# Designing a minibinder for prefoldin subunit 5

How can a small protein cover greasy side chains while satisfying the backbone hydrogen bonds and charged groups among them? That is the problem posed by this site on prefoldin subunit 5 from Heteroscleromorpha, where strands lie beside helices and an 85-residue binder must suit both.

Target sequence: MASEKTTKSLKLSQLSLQQLDRFKAQLNEEVSILTSSMQSLKTVQLKLKESKESLDSVNDKSEGKPILVPLTSSMYVPGKLKDTSKVLVDVGTGFYIEKNVPGAQDYFQRRIDFITRNIEEVQKNLQEKHMIRENVVSMMQTKLQAQMQAMRVAK

Starting binder: SVSLEDLKVEKDVELPEGMIYVPGGEELSALGLTPLERLRRILGDADVVYVPRARFERLSQAEKEMIQEAVERGVRFIVVPSIPQ

Modelled complex:
Amino acid sequence: MASEKTTKSLKLSQLSLQQLDRFKAQLNEEVSILTSSMQSLKTVQLKLKESKESLDSVNDKSEGKPILVPLTSSMYVPGKLKDTSKVLVDVGTGFYIEKNVPGAQDYFQRRIDFITRNIEEVQKNLQEKHMIRENVVSMMQTKLQAQMQAMRVAK
Amino acid sequence: SVSLEDLKVEKDVELPEGMIYVPGGEELSALGLTPLERLRRILGDADVVYVPRARFERLSQAEKEMIQEAVERGVRFIVVPSIPQ
């Protein structure tokens, strides 16, 4: 982190103000893309967690508590979900996979873990981009100050 | 090339009663997975796959090839009229 920041600052000093401005614009675009990806990943993660929680909640109710299954619009009876019950998991793209309850729970947990790892990677990349952009802005300020100082001396 | 008629899938099957539908998360293209790469992983991890007829009729050539390979490995691929939700 500190070594990379120092290296980036030294390399940036060789760029003109125009080159730094273009690099800043590129970094802003990359940050925007990563930010959008992060938001989308968190939305997917939330949906996966909600699906797993729903499955866990129904399973808990069936294993030790009654659930209500409608007979009529105003009359309900207890129902029960078994470990061997068939679950139809919507995996996207128009396909559905059949799982038993433990298999579905495992499927969602694996998907959550995968998405969580990807969120962590995007967060790391965002932090790196923010640090580089800070160095670019700092170098632009330094060059502007040097440019203004040089203009005062020449006049 | 693989036609829909060449696929050894179960057709005209009604969805069994009592199945519990659970919404899945969609993986984003920003993860670097194309829809086709995602399908390959799904078919590698599944024993029984259901697909609505409308989706089955829209299968690409690449999707048909993957489904054929999965069916040859023993995956049951079942075409149903629709999936109620």

All structures and binding outcomes here come from computer prediction, and none is measured. Each step mutates the template, meaning the best binder so far, and is compared with it. Mutated residues are always the binder's.

## Step 1: L31F/R55M

Q: Leu31 rests against target Leu41, Phe114 and Asn118. Arg55 hydrogen-bonds to the backbone of target Thr93 and lies along Gly94 and Phe95. Would ordering L31F/R55M give me a better binder?

A: No, a worse one is predicted. Phe31 retains only target Leu41, and Met55 only Gly94. Methionine cannot donate arginine's hydrogen bond, which may matter, but either mutation could be responsible.

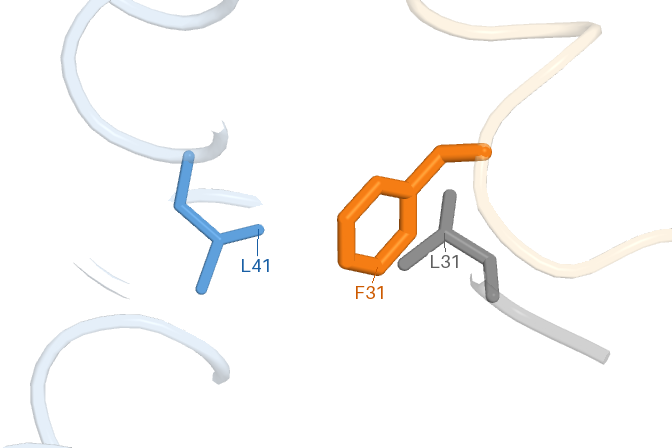
L31F beside target Leu41, with the old binder overlaid on the new pose; close-ups show old side chains gray, new ones orange and target residues blue. Throughout, dashed lines are the polar contacts of just the one model drawn; only those that persist from model to model count as bonds in the text.

## Step 2: G18L/V22L

Q: Gly18 grazes target Lys86. Val22, on the first strand, contacts target Ser51, Val87 and Phe108 and pairs with the backbone of Leu88 and Asp90. How would G18L/V22L change engagement?

A: Predicted engagement is unchanged. Leu18 makes only glancing contacts. Leu22 trades target Ser51 and Val87 for Leu55 but keeps its backbone pairing, suggesting room for either aliphatic side chain.

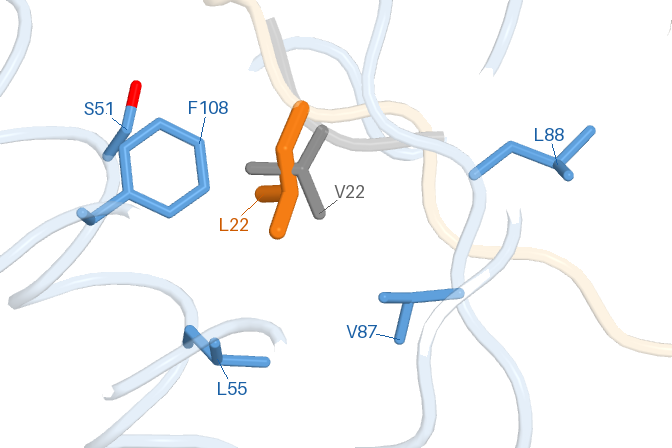
V22L among target Ser51, Leu55, Val87, Leu88 and Phe108.

## Step 3: G18W/L59Y

Q: Gly18 and Leu59 only brush target Lys86 and Phe95, respectively. Does G18W/L59Y weaken the interaction?

A: Yes, the modelled interaction weakens. Both rings make fuller contact with those partners, but binder Ile20 loses its backbone bond to target Lys86, and binder Arg55 leaves target Phe95. The added bulk may displace neighbours, although Ile20 loses that bond harmlessly in step 2.

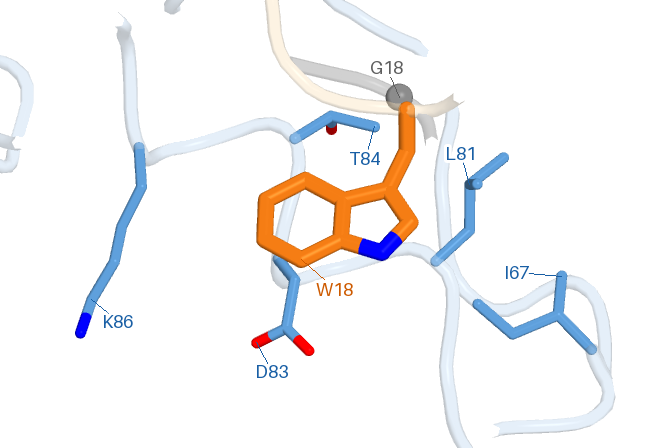
G18W near target Ile67, Leu81 and Lys86, with the old binder overlaid on the new pose.

## Step 4: L31K/F77W

Q: Leu31 touches target Leu41, Phe114 and Asn118, while Phe77, on the third strand, meets target Phe95. If we make L31K/F77W, do we lose affinity?

A: No, predicted affinity is kept. Trp77 still meets target Phe95, while Lys31 finds no stable partner. Leu31's contacts thus seem dispensable, which casts more suspicion on R55M in step 1.

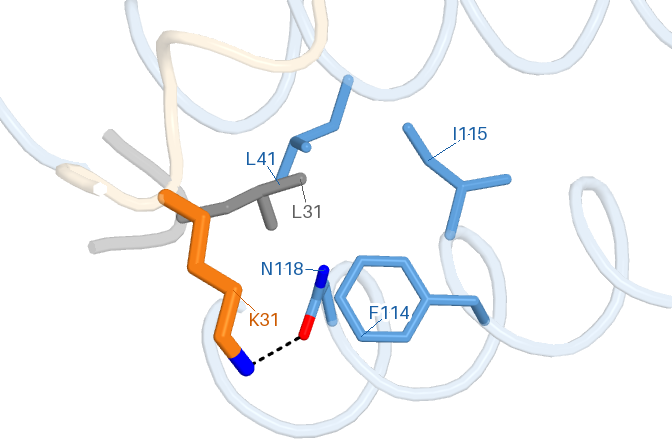
L31K near target Leu41, Phe114, Ile115 and Asn118.

## Step 5: G24F/D45Y

Q: Gly24 shares a backbone hydrogen bond with target Asp90. Asp45 bonds to target Lys99 through the backbone and forms salt bridges with Lys99 and Arg110. Would ordering G24F/D45Y give me a better binder?

A: No, the prediction is a far worse binder. Phe24 reaches target Leu48 and Tyr45 reaches Tyr107, but all those polar links disappear. Greasy contact seems a poor substitute, though the two effects cannot be separated.

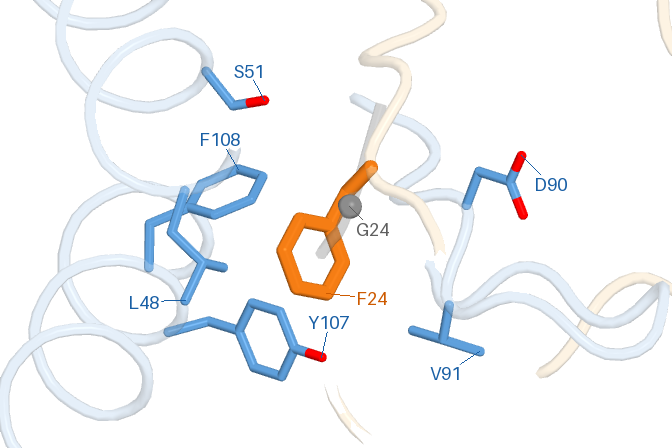
G24F near target Leu48, Asp90 and Tyr107.

## Step 6: G24Q/L28A

Q: Gly24 holds the backbone of target Asp90, and Leu28, in the first helix, covers target Ser40, Leu41 and Val44. How would G24Q/L28A change engagement?

A: Computed engagement stays level. Gln24 preserves the backbone bond, touches target Val91 and hydrogen-bonds to Tyr107, while Ala28 loses contact. A gain may offset a loss. Position 24 can evidently carry a side chain, perhaps provided its backbone bond survives.

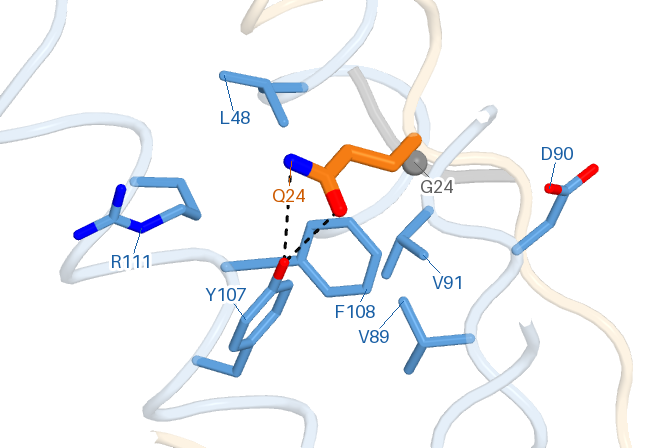
G24Q beside target Asp90, Val91 and Tyr107.

## Step 7: R55E/F77I

Q: Arg55 lies along target Thr93, Gly94 and Phe95, and Phe77 also touches Phe95. Does R55E/F77I weaken the interaction?

A: Yes, it is predicted to weaken. Glu55 only skims the target, and Ile77 no longer reaches it. Glutamate cannot donate a hydrogen bond to a backbone carbonyl, and both mutations uncover target Phe95, so each may contribute.

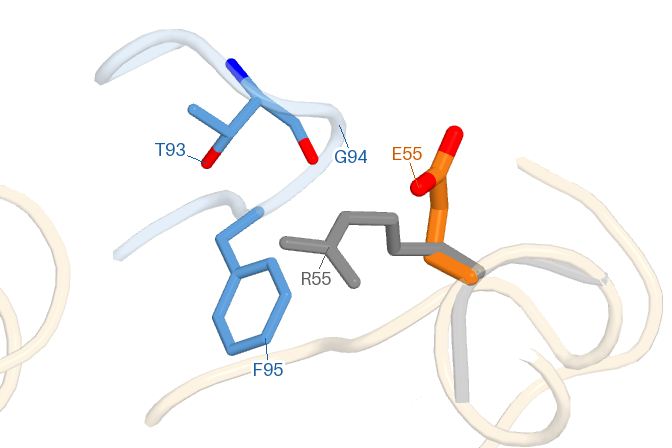
R55E near target Thr93, Gly94 and Phe95.

## Step 8: I42W/R55T

Q: Ile42, in the second helix, touches target Val91, and Arg55 bonds to the backbone of target Thr93. If we make I42W/R55T, do we lose affinity?

A: Yes, predicted affinity falls. Trp42 adds target Ile97 and Tyr107, and Thr55 bonds to the Gly94 backbone instead. Binder Pro23 also loses its hydrogen bond to target Ser51. Arginine's reach may be hard to replace, or tryptophan may crowd the interface.

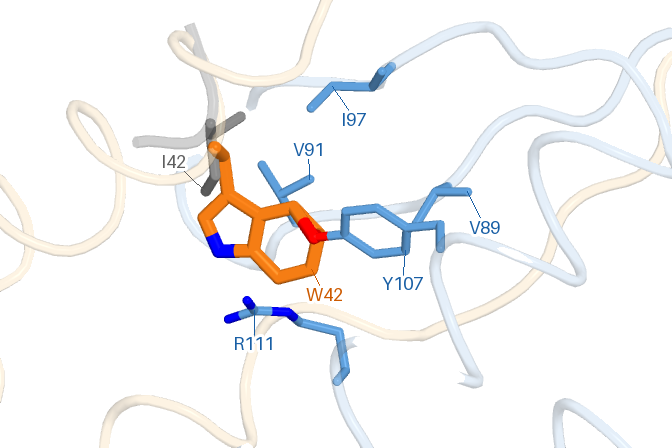
I42W among target Val91, Ile97 and Tyr107.

## Step 9: G25E/E26K

Q: Loop residues Gly25 and Glu26 graze target Val91 and Val44, respectively. Would ordering G25E/E26K give me a better binder?

A: No, an equivalent one is expected. Glu25 forms a salt bridge with target Arg111 as binder Glu27 loses its own, so the charge pair seems merely to move. Lys26 makes no lasting contact.

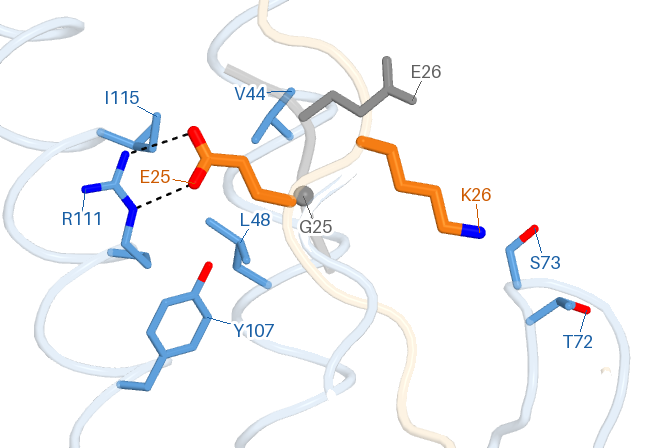
G25E/E26K near target Val44, Leu48 and Arg111.

## Step 10: E26F/V48I

Q: Glu26 brushes target Val44. Val48, on the second strand, touches target Glu98 and pairs with its backbone. How would E26F/V48I change engagement?

A: It strengthens predicted engagement, and this design becomes the template. Phe26 settles against target Val44, Lys47 and Leu48, and binder Val22 gains target Leu55. Ile48 repeats valine's contacts. A ring covering the helix's nonpolar surface is the likelier cause, though neither mutation is tested alone.

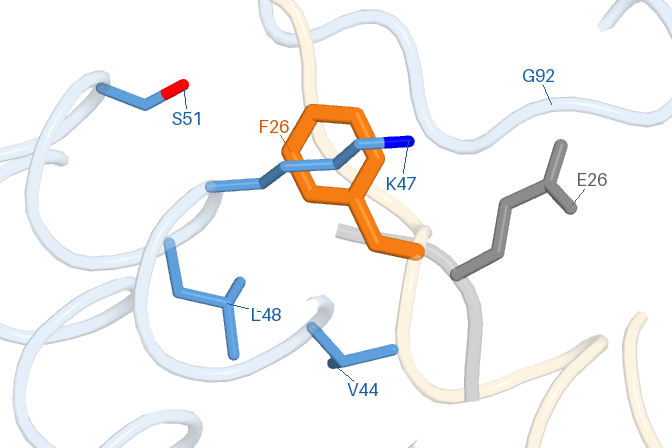
E26F against target Val44, Lys47 and Leu48.

## Step 11: Y21V/D45E

Q: Tyr21 hydrogen-bonds to target Asp90. Asp45 now bonds to target Lys99 through the backbone, touches Tyr107 and forms a salt bridge with Arg110. Does Y21V/D45E weaken the interaction?

A: No, the modelled interaction is essentially unaffected. Val21 exchanges target Asp90 for Leu88 and Tyr96. Glu45 keeps aspartate's partners and adds a salt bridge to Arg111, so either acid seems to suit this basic patch.

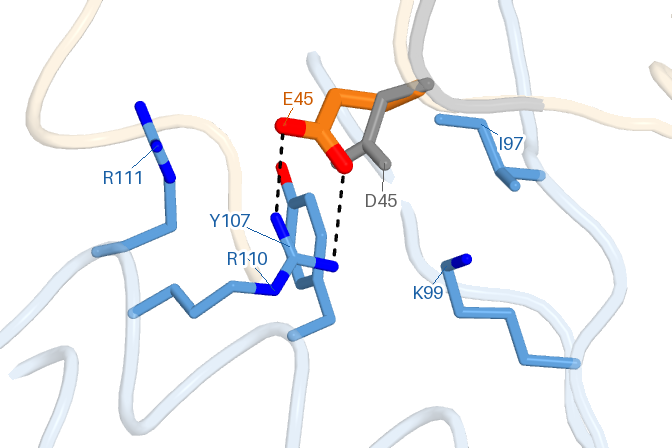
D45E near target Lys99, Tyr107, Arg110 and Arg111.

## Step 12: L39Q/A46K

Q: Leu39 touches target Phe95, and Ala46 touches target Ile97. If we make L39Q/A46K, do we lose affinity?

A: No, computed affinity holds. Gln39 keeps target Phe95 and hydrogen-bonds to Thr93. Lys46 loses contact, and binder Asp45 lets go of target Lys99 and Arg110. Gains may balance losses, or Asp45's links may be less important than step 5 suggests.

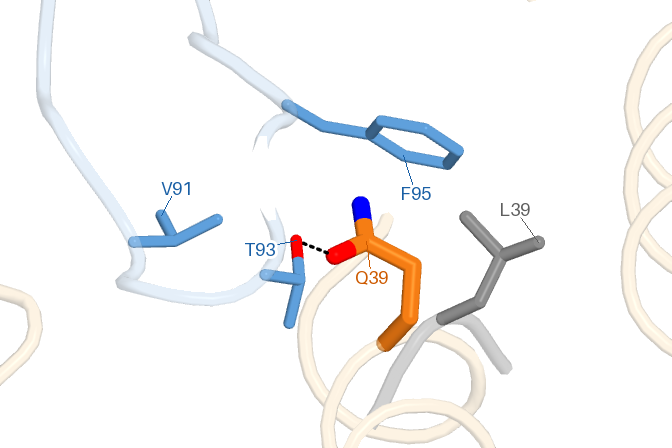
L39Q beside target Thr93 and Phe95.

## Step 13: L15M/Y21K

Q: Leu15 rests on target Leu88, and Tyr21 bonds to target Asp90. Would ordering L15M/Y21K give me a better binder?

A: No, the prediction is an equivalent binder. Both new side chains touch target Leu88, and Lys21 forms no salt bridge with Asp90. Their flexible carbon chains probably supply adequate cover.

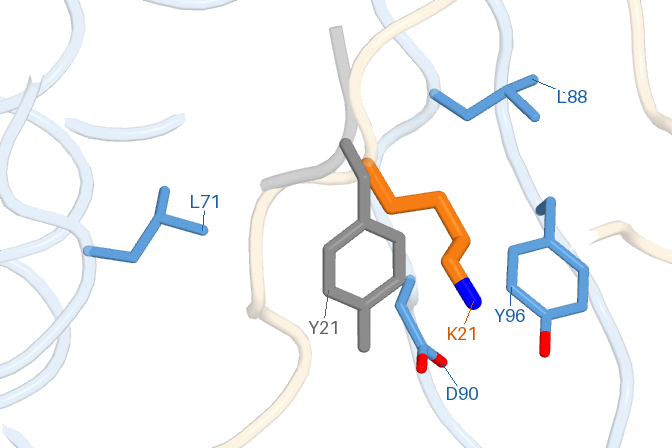
Y21K near target Leu88, Asp90 and Tyr96.

## Step 14: A30L/I83E

Q: Ala30 skims target Ser40 and Val44, while Ile83 covers target Leu88 and Tyr96. How would A30L/I83E change engagement?

A: Predicted engagement is unchanged. Leu30 sits against target Ser40, Leu41 and Val44. Glu83 largely withdraws, but binder Pro84 takes over target Leu88 and Tyr96, perhaps cushioning the loss.

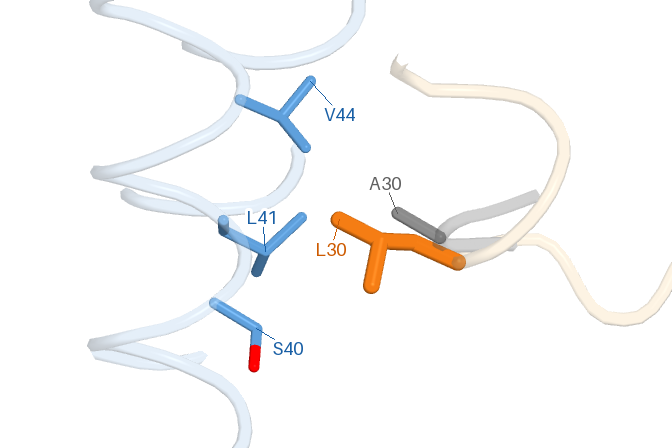
A30L against target Ser40, Leu41 and Val44.

## Step 15: Y21S/V49I

Q: Tyr21 bonds to target Asp90, and Val49 touches target Phe95. Does Y21S/V49I weaken the interaction?

A: No, the computed interaction is about the same. Ser21 lies against target Leu88 and Tyr96, and Ile49 stays on Phe95. With valine, lysine and serine all tolerated at position 21, tyrosine's hydrogen bond appears optional.

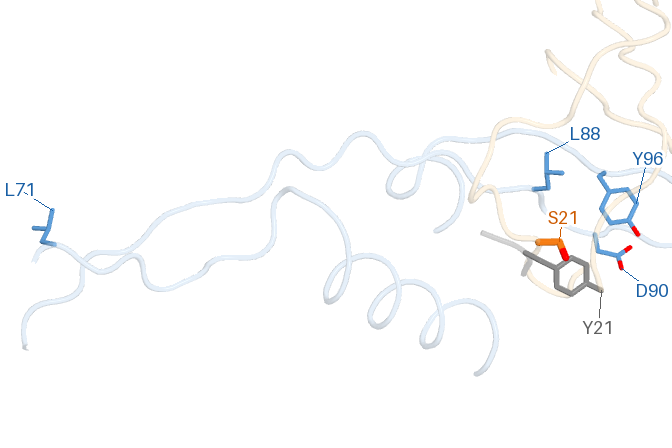
Y21S near target Leu88, Asp90 and Tyr96.

## Step 16: F26E/V51W

Q: Phe26 covers target Val44, Lys47 and Leu48, and Val51 touches target Phe95. If we make F26E/V51W, do we lose affinity?

A: Yes, predicted affinity falls sharply. Glu26 forms a salt bridge with target Lys47 but gives up the nonpolar cover. Trp51 touches target Phe95, while binder Phe77 loses it. Removing the ring probably undoes the gain from step 10, and crowding by tryptophan may add to the damage.

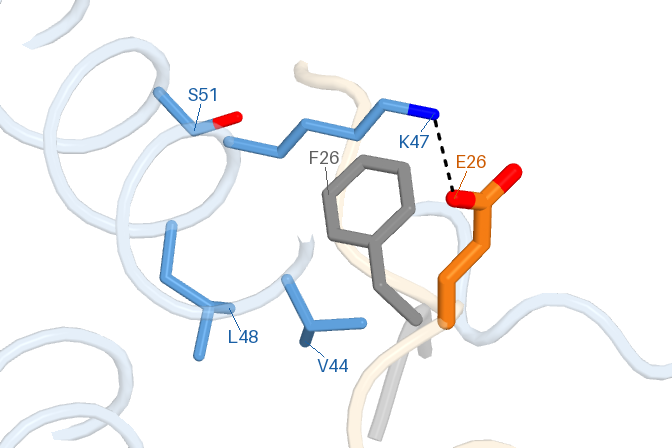
F26E near target Val44, Lys47 and Leu48.

## Step 17: R38W/K64M

Q: Arg38, in the second helix, currently touches target Thr93. Lys64, in the fourth, has no stable target partner. Would ordering R38W/K64M give me a better binder?

A: Yes, a better binder is predicted, and it becomes the template. Trp38 hydrogen-bonds to the backbone of target Val91, while Met64 stays clear of the target. Arg38 makes that same bond in the starting design, so the contacts do not fully explain the gain, and neither mutation can claim it alone.

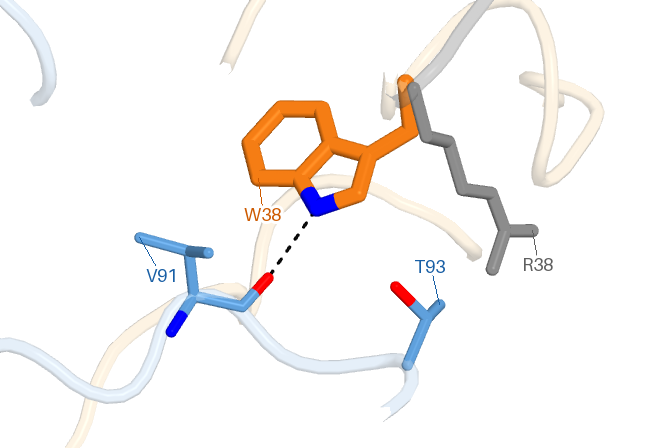
R38W beside target Val91 and Thr93.

## What this target wants

The best design carries E26F/R38W/V48I/K64M. It is predicted to bind far better than the start, with a confidently modelled interface.

Final binder: SVSLEDLKVEKDVELPEGMIYVPGGFELSALGLTPLEWLRRILGDADIVYVPRARFERLSQAEMEMIQEAVERGVRFIVVPSIPQ

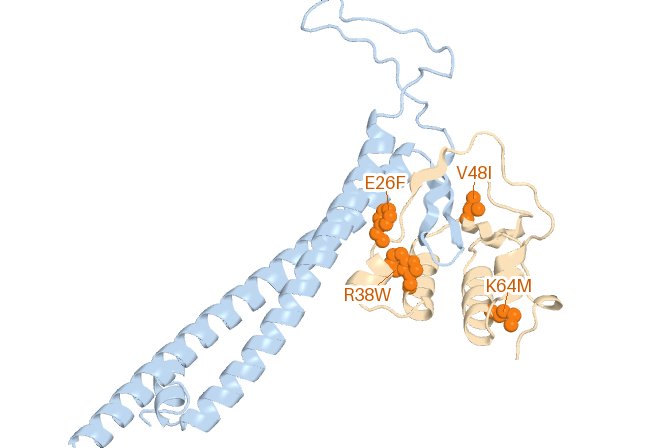
The final complex, with the target pale blue, the binder pale orange and side chains that differ from the start as orange spheres.

The predictions favor backbone pairing along two edges: binder residues 20, 22 and 24 with target Lys86, Leu88 and Asp90, and binder residues 48 and 50 with target Glu98 and Tyr96. Valine or leucine suits position 22, and glycine or glutamine suits 24.

They also favor phenylalanine at 26 over the target's Val44 and Leu48, and tryptophan at 38 paired with methionine at 64. Around target Phe95, the preferred binder residues are compact aliphatics at 49 and 51, an aromatic at 77 and arginine at 55, whose replacements all appear in weaker designs. An acid at 45 suits the target's basic patch, while binder position 21 is permissive.

Avoid replacing Arg55, trading the ring at 26 for a charge, or sacrificing the backbone bond at 24. Large aromatics at binder positions 18, 24, 31, 42, 45, 51 and 59 also accompany weaker predicted binding, though always alongside a second mutation.